Minibinder designs against a bacterial class I SAM-dependent methyltransferase

Target sequence: VRQDVRDQYAKGRHVLNLFSYTGAFSVIAASEASSTTSVDLANRSRSLTEENFGLNAIDPKSQYIYVMDTFDFYKYAARHGHSYDTIVIDPPSFARNKKRTFSVQKDYDKLITGALNILSSEGTLLLCTNASVYPLKQFKNTIKKTLEESGVDYELTEVMGLPKDFKTHPHYKPSKYLKAVFVNIRH

Starting binder sequence: LTLEFAGIEINIPADADDEEAVFQAGSAYYDRVVSLLDESDGHISEEVFDRLRREHEELLRKIEDSDLDEETKEMLMEFFNELFDFLEEMR

Backbone model:
């Protein structure tokens, strides 16, 4: 287990896990986090996440789980004054519902700016993508451009592929094209 | 290299930066997939979809047979397959 990575993103923090799917990041974080919140549009994500918490001896009722579109959640959290110390963003390459169509190539900047509105003043973003046509250099450029246009102070640290401790979760298989970037933000 | 799908052309310039070319080609295919879904409101007939599948398969063959390096071919083919699968799921 890479303890320094978990210390950087979870220990003592309110962790928000967007596009949480099975809740893998939340389960890993929960042992050290002050709280975890998991958000996914799929109804099945709730039951999978609750099961994975239970399998890891974590009471699912002690954690927050929302079945919501991420952009709707941004509005909900902002309206209620919720703030998070670490926000994990790991979207699918594409998604479509009745309200909107999402693409990592076109819309990742909106994921970032929305997250900034609910990120604590000294917070961390863990930004991921699996899209094969989104090379790390362009991904980093989008992140930097978005943050510079938002006027925040930031320090970007890249992680190629997932840390080894993420590989221990059942059914989680990193793709050949997975990119992960940590961003420490002061705003 | 010129690829065709659903009535549009997707151009991969010979002199373009490979990363930028891959990114732009992916965006063009995505835009067309979204427009197809918007035009059809989720009612693409089986006949039309079969034609789109054949066009997609021809597009993949052109990429495979092209002078692009192997890594670039893999990136494009993987992404276009993901997009076509997305179209199939949403139609």
């Amino acid at each position: 287990v890479r303890q320094d990575v978990r210390d950087q993103y979870a220990k003592g923090r309110h962790v928000l896990n967007l596009f949480s799917y099975t809740g893998a990041f939340s389960v890993i974080a929960a042992s050290e986090a002050s709280s975890t919140t998991s958000v996914d549009l799929a109804n099945r994500s709730r039951s999978l996440t609750e099961e994975n918490f239970g399998l890891n001896a974590i009471d699912p009722k002690s954690q927050y789980i929302y079945v919501m579109d991420t952009f709707d959640f941004y509005k909900y959290a902002a309206r209620h004054g919720h703030s998070y110390d670490t926000i994990v963003i790991d979207p699918p390459s594409f998604a479509r519902n009745k309200k909107r169509t999402f693409s990592v190539q076109k819309d990742y900047d909106k994921l970032i700016t929305g997250a900034l509105n609910i990120l604590s003043s000294e917070g961390t973003l863990l930004l991921c993508t699996n899209a094969s046509v989104y090379p790390l250099k362009q991904f980093k450029n989008t992140i930097k451009k978005t943050l510079e246009e938002s006027g925040v102070d930031y320090e970007l640290t890249e992680v190629m592929g997932l840390p080894k401790d993420f590989k221990t979760h059942p059914h989680y298989k990193p793709s050949k094209y997975l990119k992960a970037v940590f961003v420490n933000i002061r705003h | 290299l010129t690829l065709e799908f659903a009535g549009i052309e997707i151009n991969i310039p010979a002199d373009a930066d490979d990363e930028e070319a891959v990114f732009q080609a992916g965006s063009a295919y995505y835009d067309r997939v979204v427009s197809l879904l918007d035009e059809s409101d989720g009612h693409i007939s089986e006949e039309v979809f079969d034609r789109l599948r054949r066009e997609h398969e021809e597009l993949l063959r052109k990429i495979e047979d092209s002078d692009l390096d192997e890594e670039t071919k893999e990136m494009l083919m993987e992404f276009f397959n993901e997009l076509f699968d997305f179209l199939e799921e949403m139609r």

All structures and effects on binding here were computed, and none has been tested experimentally.

With E20K+F23Y+L37T+M75H, the binder was predicted to form its complex less readily than the starting design. Neither had a reliable pose on the target, so contacts could not explain the difference. The starting design remained the incumbent.

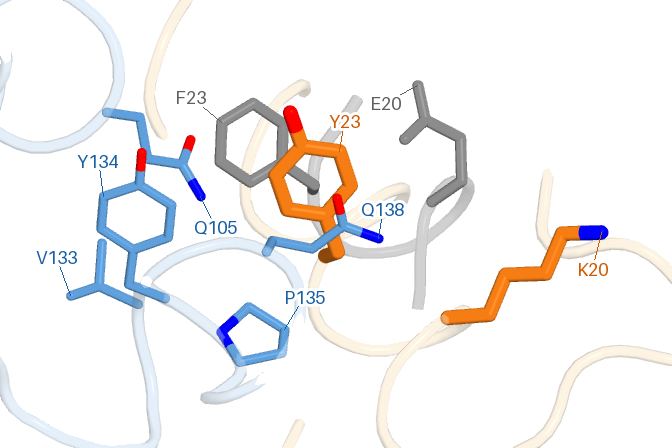
F23Y and E20K near target Q105, Y134, P135 and Q138, with old side chains in gray, new ones in orange and target residues in blue. In every panel, a dashed line is a polar contact in that particular model; the text follows the consensus of the predictions, so the two can differ.

The takeaway for E20D+E78D was that predicted binding improved. A well-defined pose appeared, in which D78, on the binder's third helix, formed a salt bridge with target K176 and hydrogen-bonded to and rested against target Y177. D20, on the first helix, only grazed target Q138. The shorter acid at 78 may have suited that loop, though neither mutation was tested alone. Both were kept.

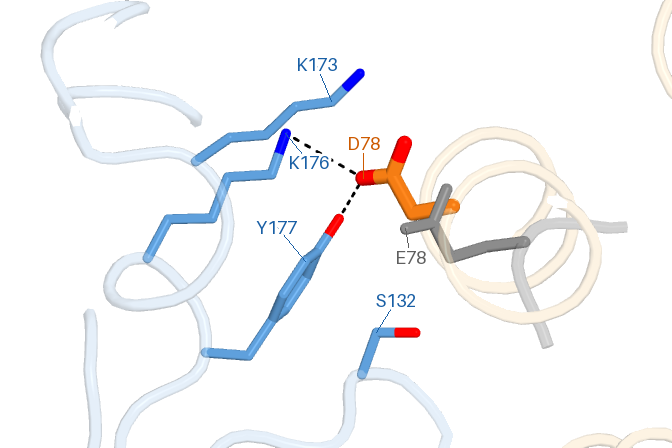
E78D beside target K176 and Y177.

The computed effect of F23Y+S27M on binding was about neutral. In the first helix, Y23 lost the backbone hydrogen bond that F23 made to target Q105 and exchanged contact with target Y134 for V133. M27 traded serine's hydrogen bond to target K106 for packing against Q105 and K106. Gains and losses may have canceled, and the incumbent stayed.

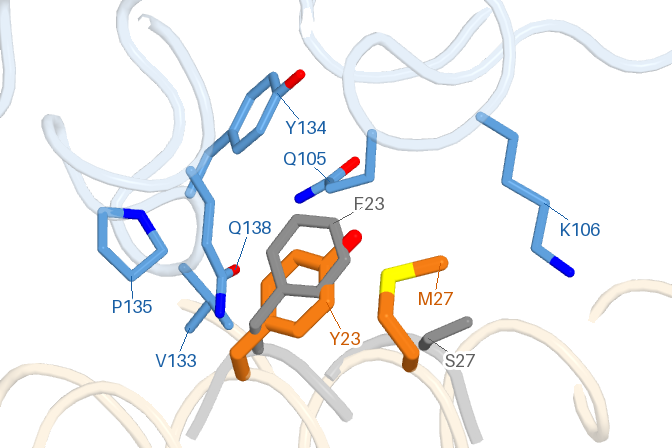
F23Y and S27M near target Q105, K106, V133 and Y134.

Predicted binding after E19D+F23Y was essentially unchanged. D19 lay against target P135 as E19 had. Y23 added a hydrogen bond to the backbone of target Q105 but left P135, and binder F79 lost contact with Q105. Neither mutation was adopted.

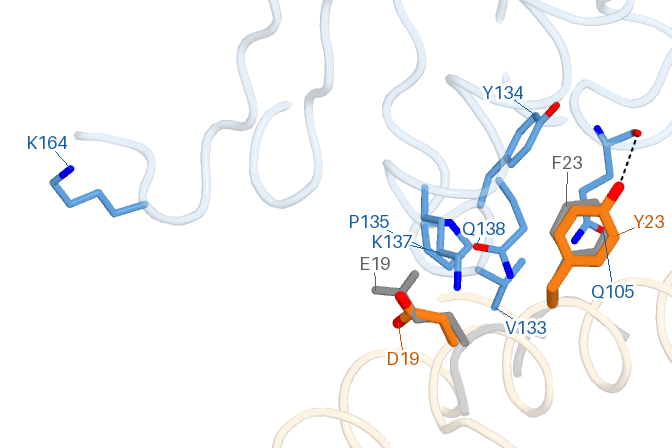
F23Y and E19D near target Q105, P135 and Q138.

Swapped into the incumbent, Y30T+V34F boosted modeled binding. T30 kept only target F94 of Y30's partners, giving up S103 and K106. However, where V34 had just brushed the target, F34 lay across its strand residues F94, T101, F102 and S103. Moving the aromatic ring one helical turn along probably covered this surface better. The pair was carried forward.

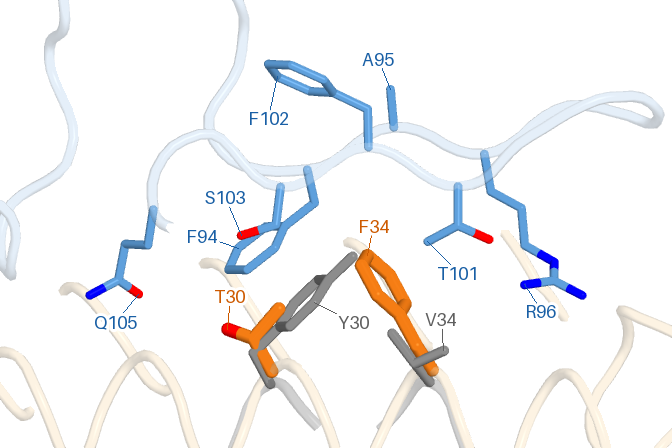
Y30T and V34F against target F94, T101, F102 and S103.

With D20Q+F79L, the complex was predicted to form far less readily, and no dependable pose remained. D20 had hardly touched the target, whereas F79, on the third helix, had sat against target F94 and V133. Losing that ring was the likelier cause, though it was not isolated. The design was dropped.

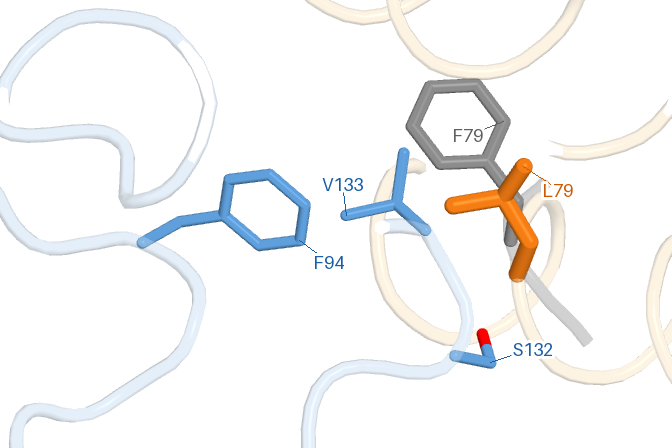
F79L near target F94, S132 and V133.

For D20Y+D78E, the takeaway was that predicted binding deteriorated. Y20 found no lasting partner. E78 still touched target Y177 but lost both the hydrogen bond to it and the salt bridge to target K176, and binder E82 lost its hydrogen bond to target S93. Glutamate's extra methylene plausibly put the same charge in the wrong place. Both aspartates stayed.

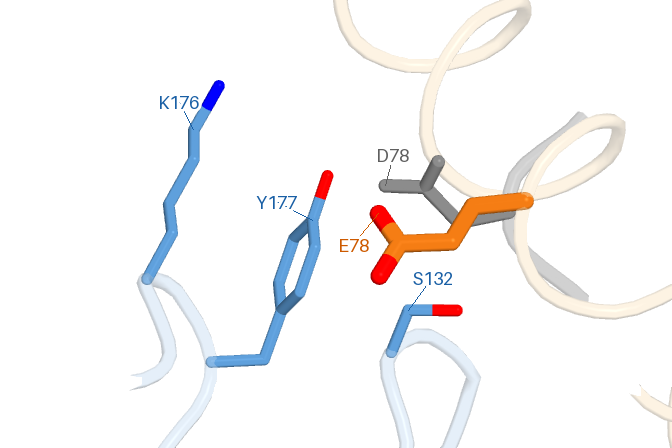
D78E beside target K176 and Y177.

The modeled effect of T30V+F34V+F79L+L83Y was strongly negative. V30 and Y83 still met target F94, but V34 retained only target T101, and L79 kept target V133 while losing F94. Removing both phenylalanines probably left the target's strands poorly covered, and a new salt bridge from binder D41 to target R96 did not compensate. The incumbent was unchanged.

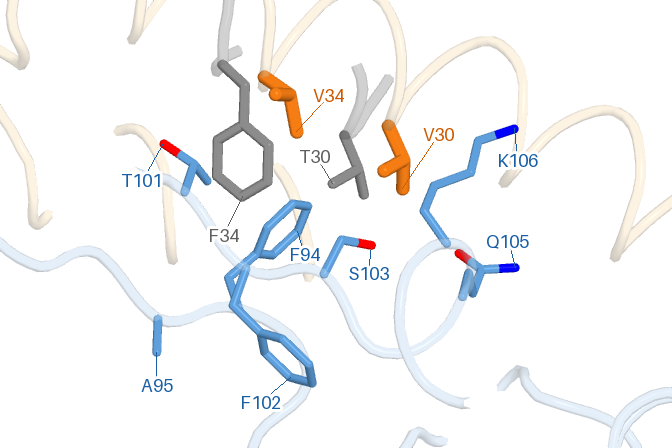
F34V and T30V near target F94, T101, F102 and S103.

Predicted binding after F23Y+D41E was improved. Y23 kept the same contacts as F23, and loop position 41 had no stable partner before or after. Elsewhere, binder F34, M75 and F86 gained contact with target K106, S132 and T101, respectively, while binder D38 lost a salt bridge to target R96. The mutated residues' own contacts did not explain the gain. This design became the incumbent.

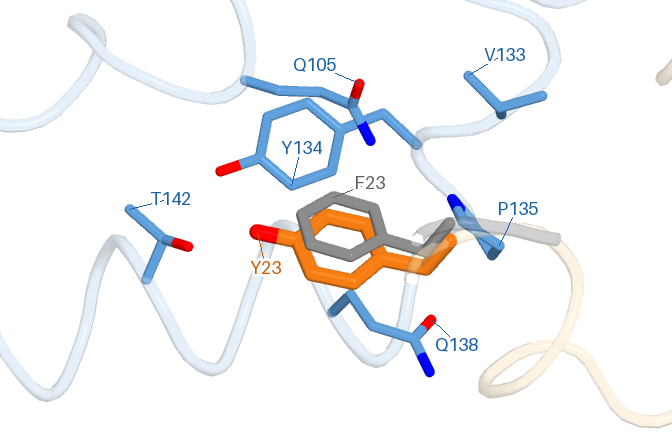
F23Y near target Q105, Y134, P135 and Q138.

Introduced into the incumbent, E74A+D78L impaired computed binding. Both third-helix acids had formed salt bridges with target K176 and hydrogen bonds with target Y177. A74 now only skimmed Y177, and L78 leaned on it without bonding. The lysine was left without these charge partners, which likely contributed to the loss. Both acids were retained.

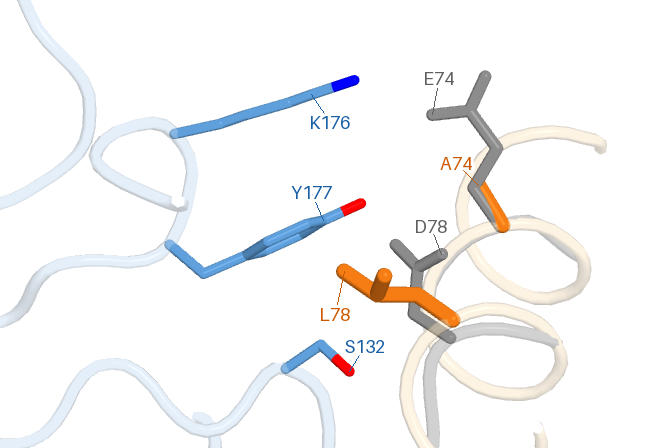
D78L and E74A beside target K176 and Y177.

With S27M+L37I, the complex was predicted to form more readily. M27 preserved the backbone hydrogen bond to target Q105 and added packing against Q105 and K106, while I37 made slight contact with target R96, which L37 had not. Methionine's flexible chain may have suited the aliphatic stems of Q105 and K106, although S27M had been part of a neutral pair earlier. Both mutations were kept.

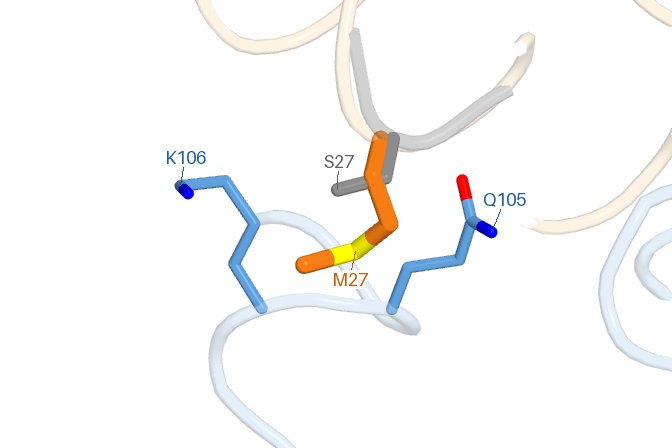
S27M against target Q105 and K106.

The takeaway for L1M+E19D+E71D was better predicted binding. D19 rested on target P135 just as E19 had, and binder positions 1 and 71 had no persistent target contact in either form. The contacts offered no explanation, but all three mutations went forward.

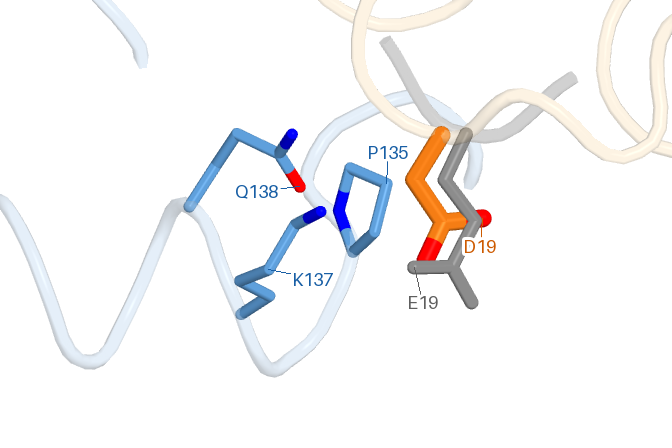
E19D near target P135, K137 and Q138.

The computed effect of D31A+F34G was severely negative. A31 lost the salt bridge and packing that D31 had with target K106. G34 kept only a faint touch on target F94, vacating T101, F102 and S103. Glycine also tends to destabilize helices, so lost charge pairing, lost coverage and a looser first helix could all have contributed. The design was discarded.

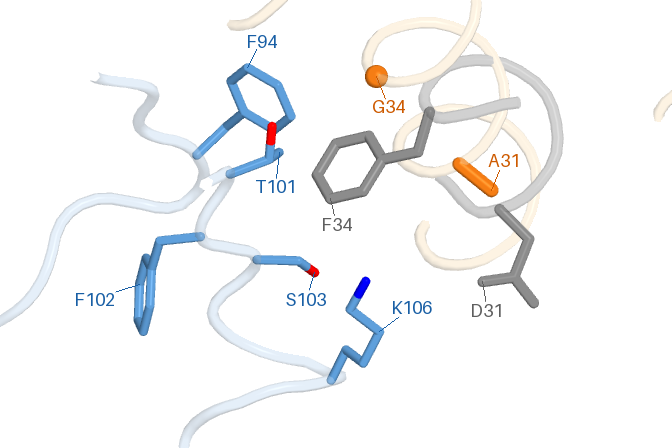
F34G and D31A near target F94, T101, F102, S103 and K106.

Predicted binding after D78L+E82T was sharply reduced. L78 touched target S132, P174 and Y177 but could not reproduce aspartate's bonds to K176 and Y177. T82 met target F94 in place of E82's hydrogen bond to target S93. Extra packing was apparently a poor substitute for polar bonds along the third helix, and the incumbent stood.

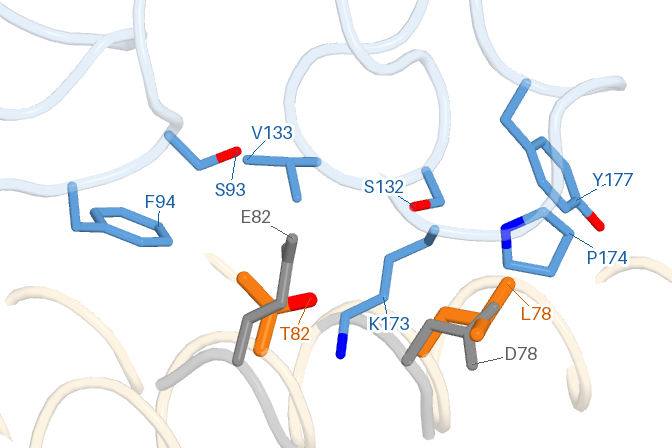
D78L and E82T near target S93, F94, P174 and Y177.

Placed in the incumbent, E74W+M75F weakened modeled binding. F75 reproduced methionine's contacts with target S132 and Y177. W74, however, scarcely reached Y177 and lost the salt bridge to target K176, as did the unchanged binder D78. This again suggested that K176 needed acidic partners. Neither mutation was kept.

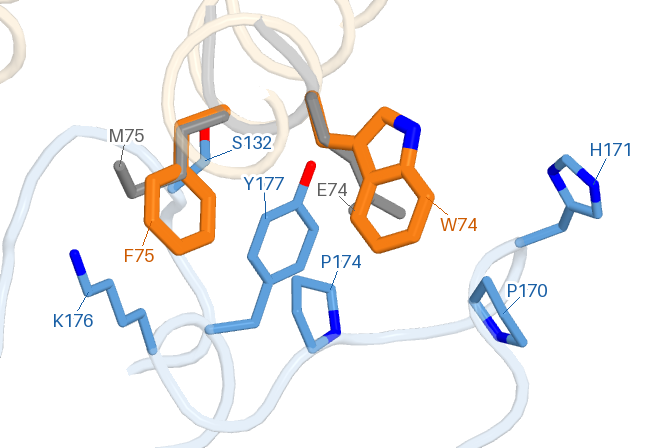
M75F and E74W near target S132, K176 and Y177, with the old binder laid onto the new pose.

With T30D+D78V, the complex was predicted to form much less readily, and the binder had no trustworthy pose. The mutations put a charge where T30 had touched the ring of target F94 and removed the carboxylate that had engaged target K176 and Y177. Either could have been responsible, and the design was set aside.

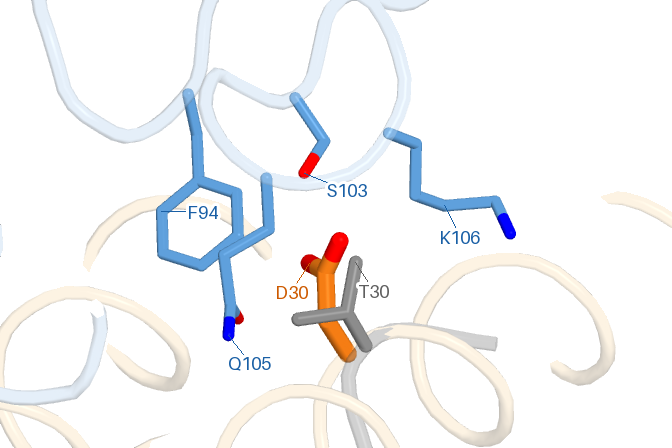
T30D near target F94, S103 and K106, with the variant laid onto the earlier design's pose.

For A25I+D38E+E41Q+M75R, the takeaway was improved predicted binding. Binder positions 25, 38 and 41 had no stable target contact before or after. R75 kept methionine's contacts with target S132 and Y177 and added a hydrogen bond to the S132 backbone. Binder F79 regained target F94, while E74 lost its backbone hydrogen bond to Y177. Arginine's long stem and polar tip plausibly suited this loop, though its share was not isolated. All four were carried forward.

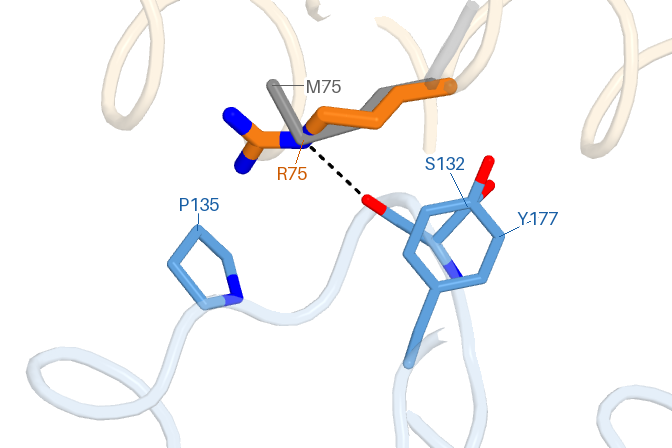
M75R beside target S132, P135 and Y177.

The modeled effect of Y23F+T30Y+F34V+F79L was heavily negative. F23 kept tyrosine's contacts, and Y30 spread across target F94, T101, S103 and K106. However, V34 lost steady contact with the target, L79 lost F94, and binder R75 came away from target S132. A ring at 30 apparently could not replace those at 34 and 79. The incumbent was retained.

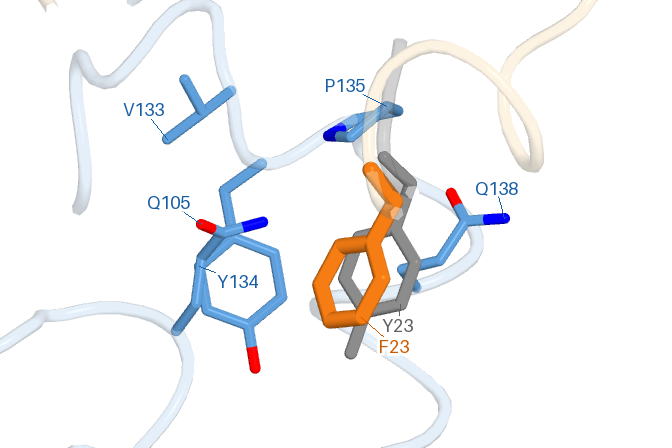
Y23F near target Q105, Y134, P135 and Q138.

The best design overall was the one completed by A25I+D38E+E41Q+M75R. It had a confidently modeled interface and was predicted to bind far better than the start.

Final binder sequence: MTLEFAGIEINIPADADDDDAVYQIGMAYTDRVFSLIEESQGHISEEVFDRLRREHEELLRKIEDSDLDEDTKERLMDFFNELFDFLEEMR

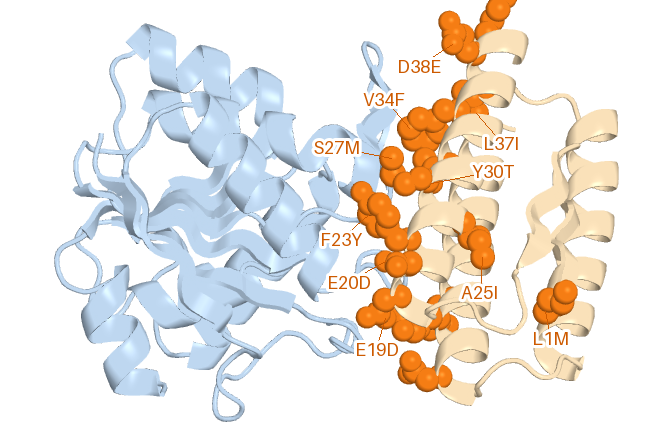
The final complex, with the target in pale blue, the binder in pale orange and side chains that differ from the start as orange spheres.

The predictions favored a binder that used its first and third helices to cover the target's strand surface around F94. Phenylalanines at binder positions 34 and 79 appeared central, supported by T30, L83 and F86. The models also favored acids at 74 and 78 for target K176, specifically aspartate at 78, along with D31 for target K106 and E82 for target S93. Either phenylalanine or tyrosine served at 23, beside target Y134, P135 and Q138. The long side chains of M27 and R75 fitted against target Q105 and S132, respectively. Designs fared worse when they shrank binder residue 34 or 79, lengthened D78 or replaced the interface acids with uncharged residues, although each of these changes was tested only alongside other mutations.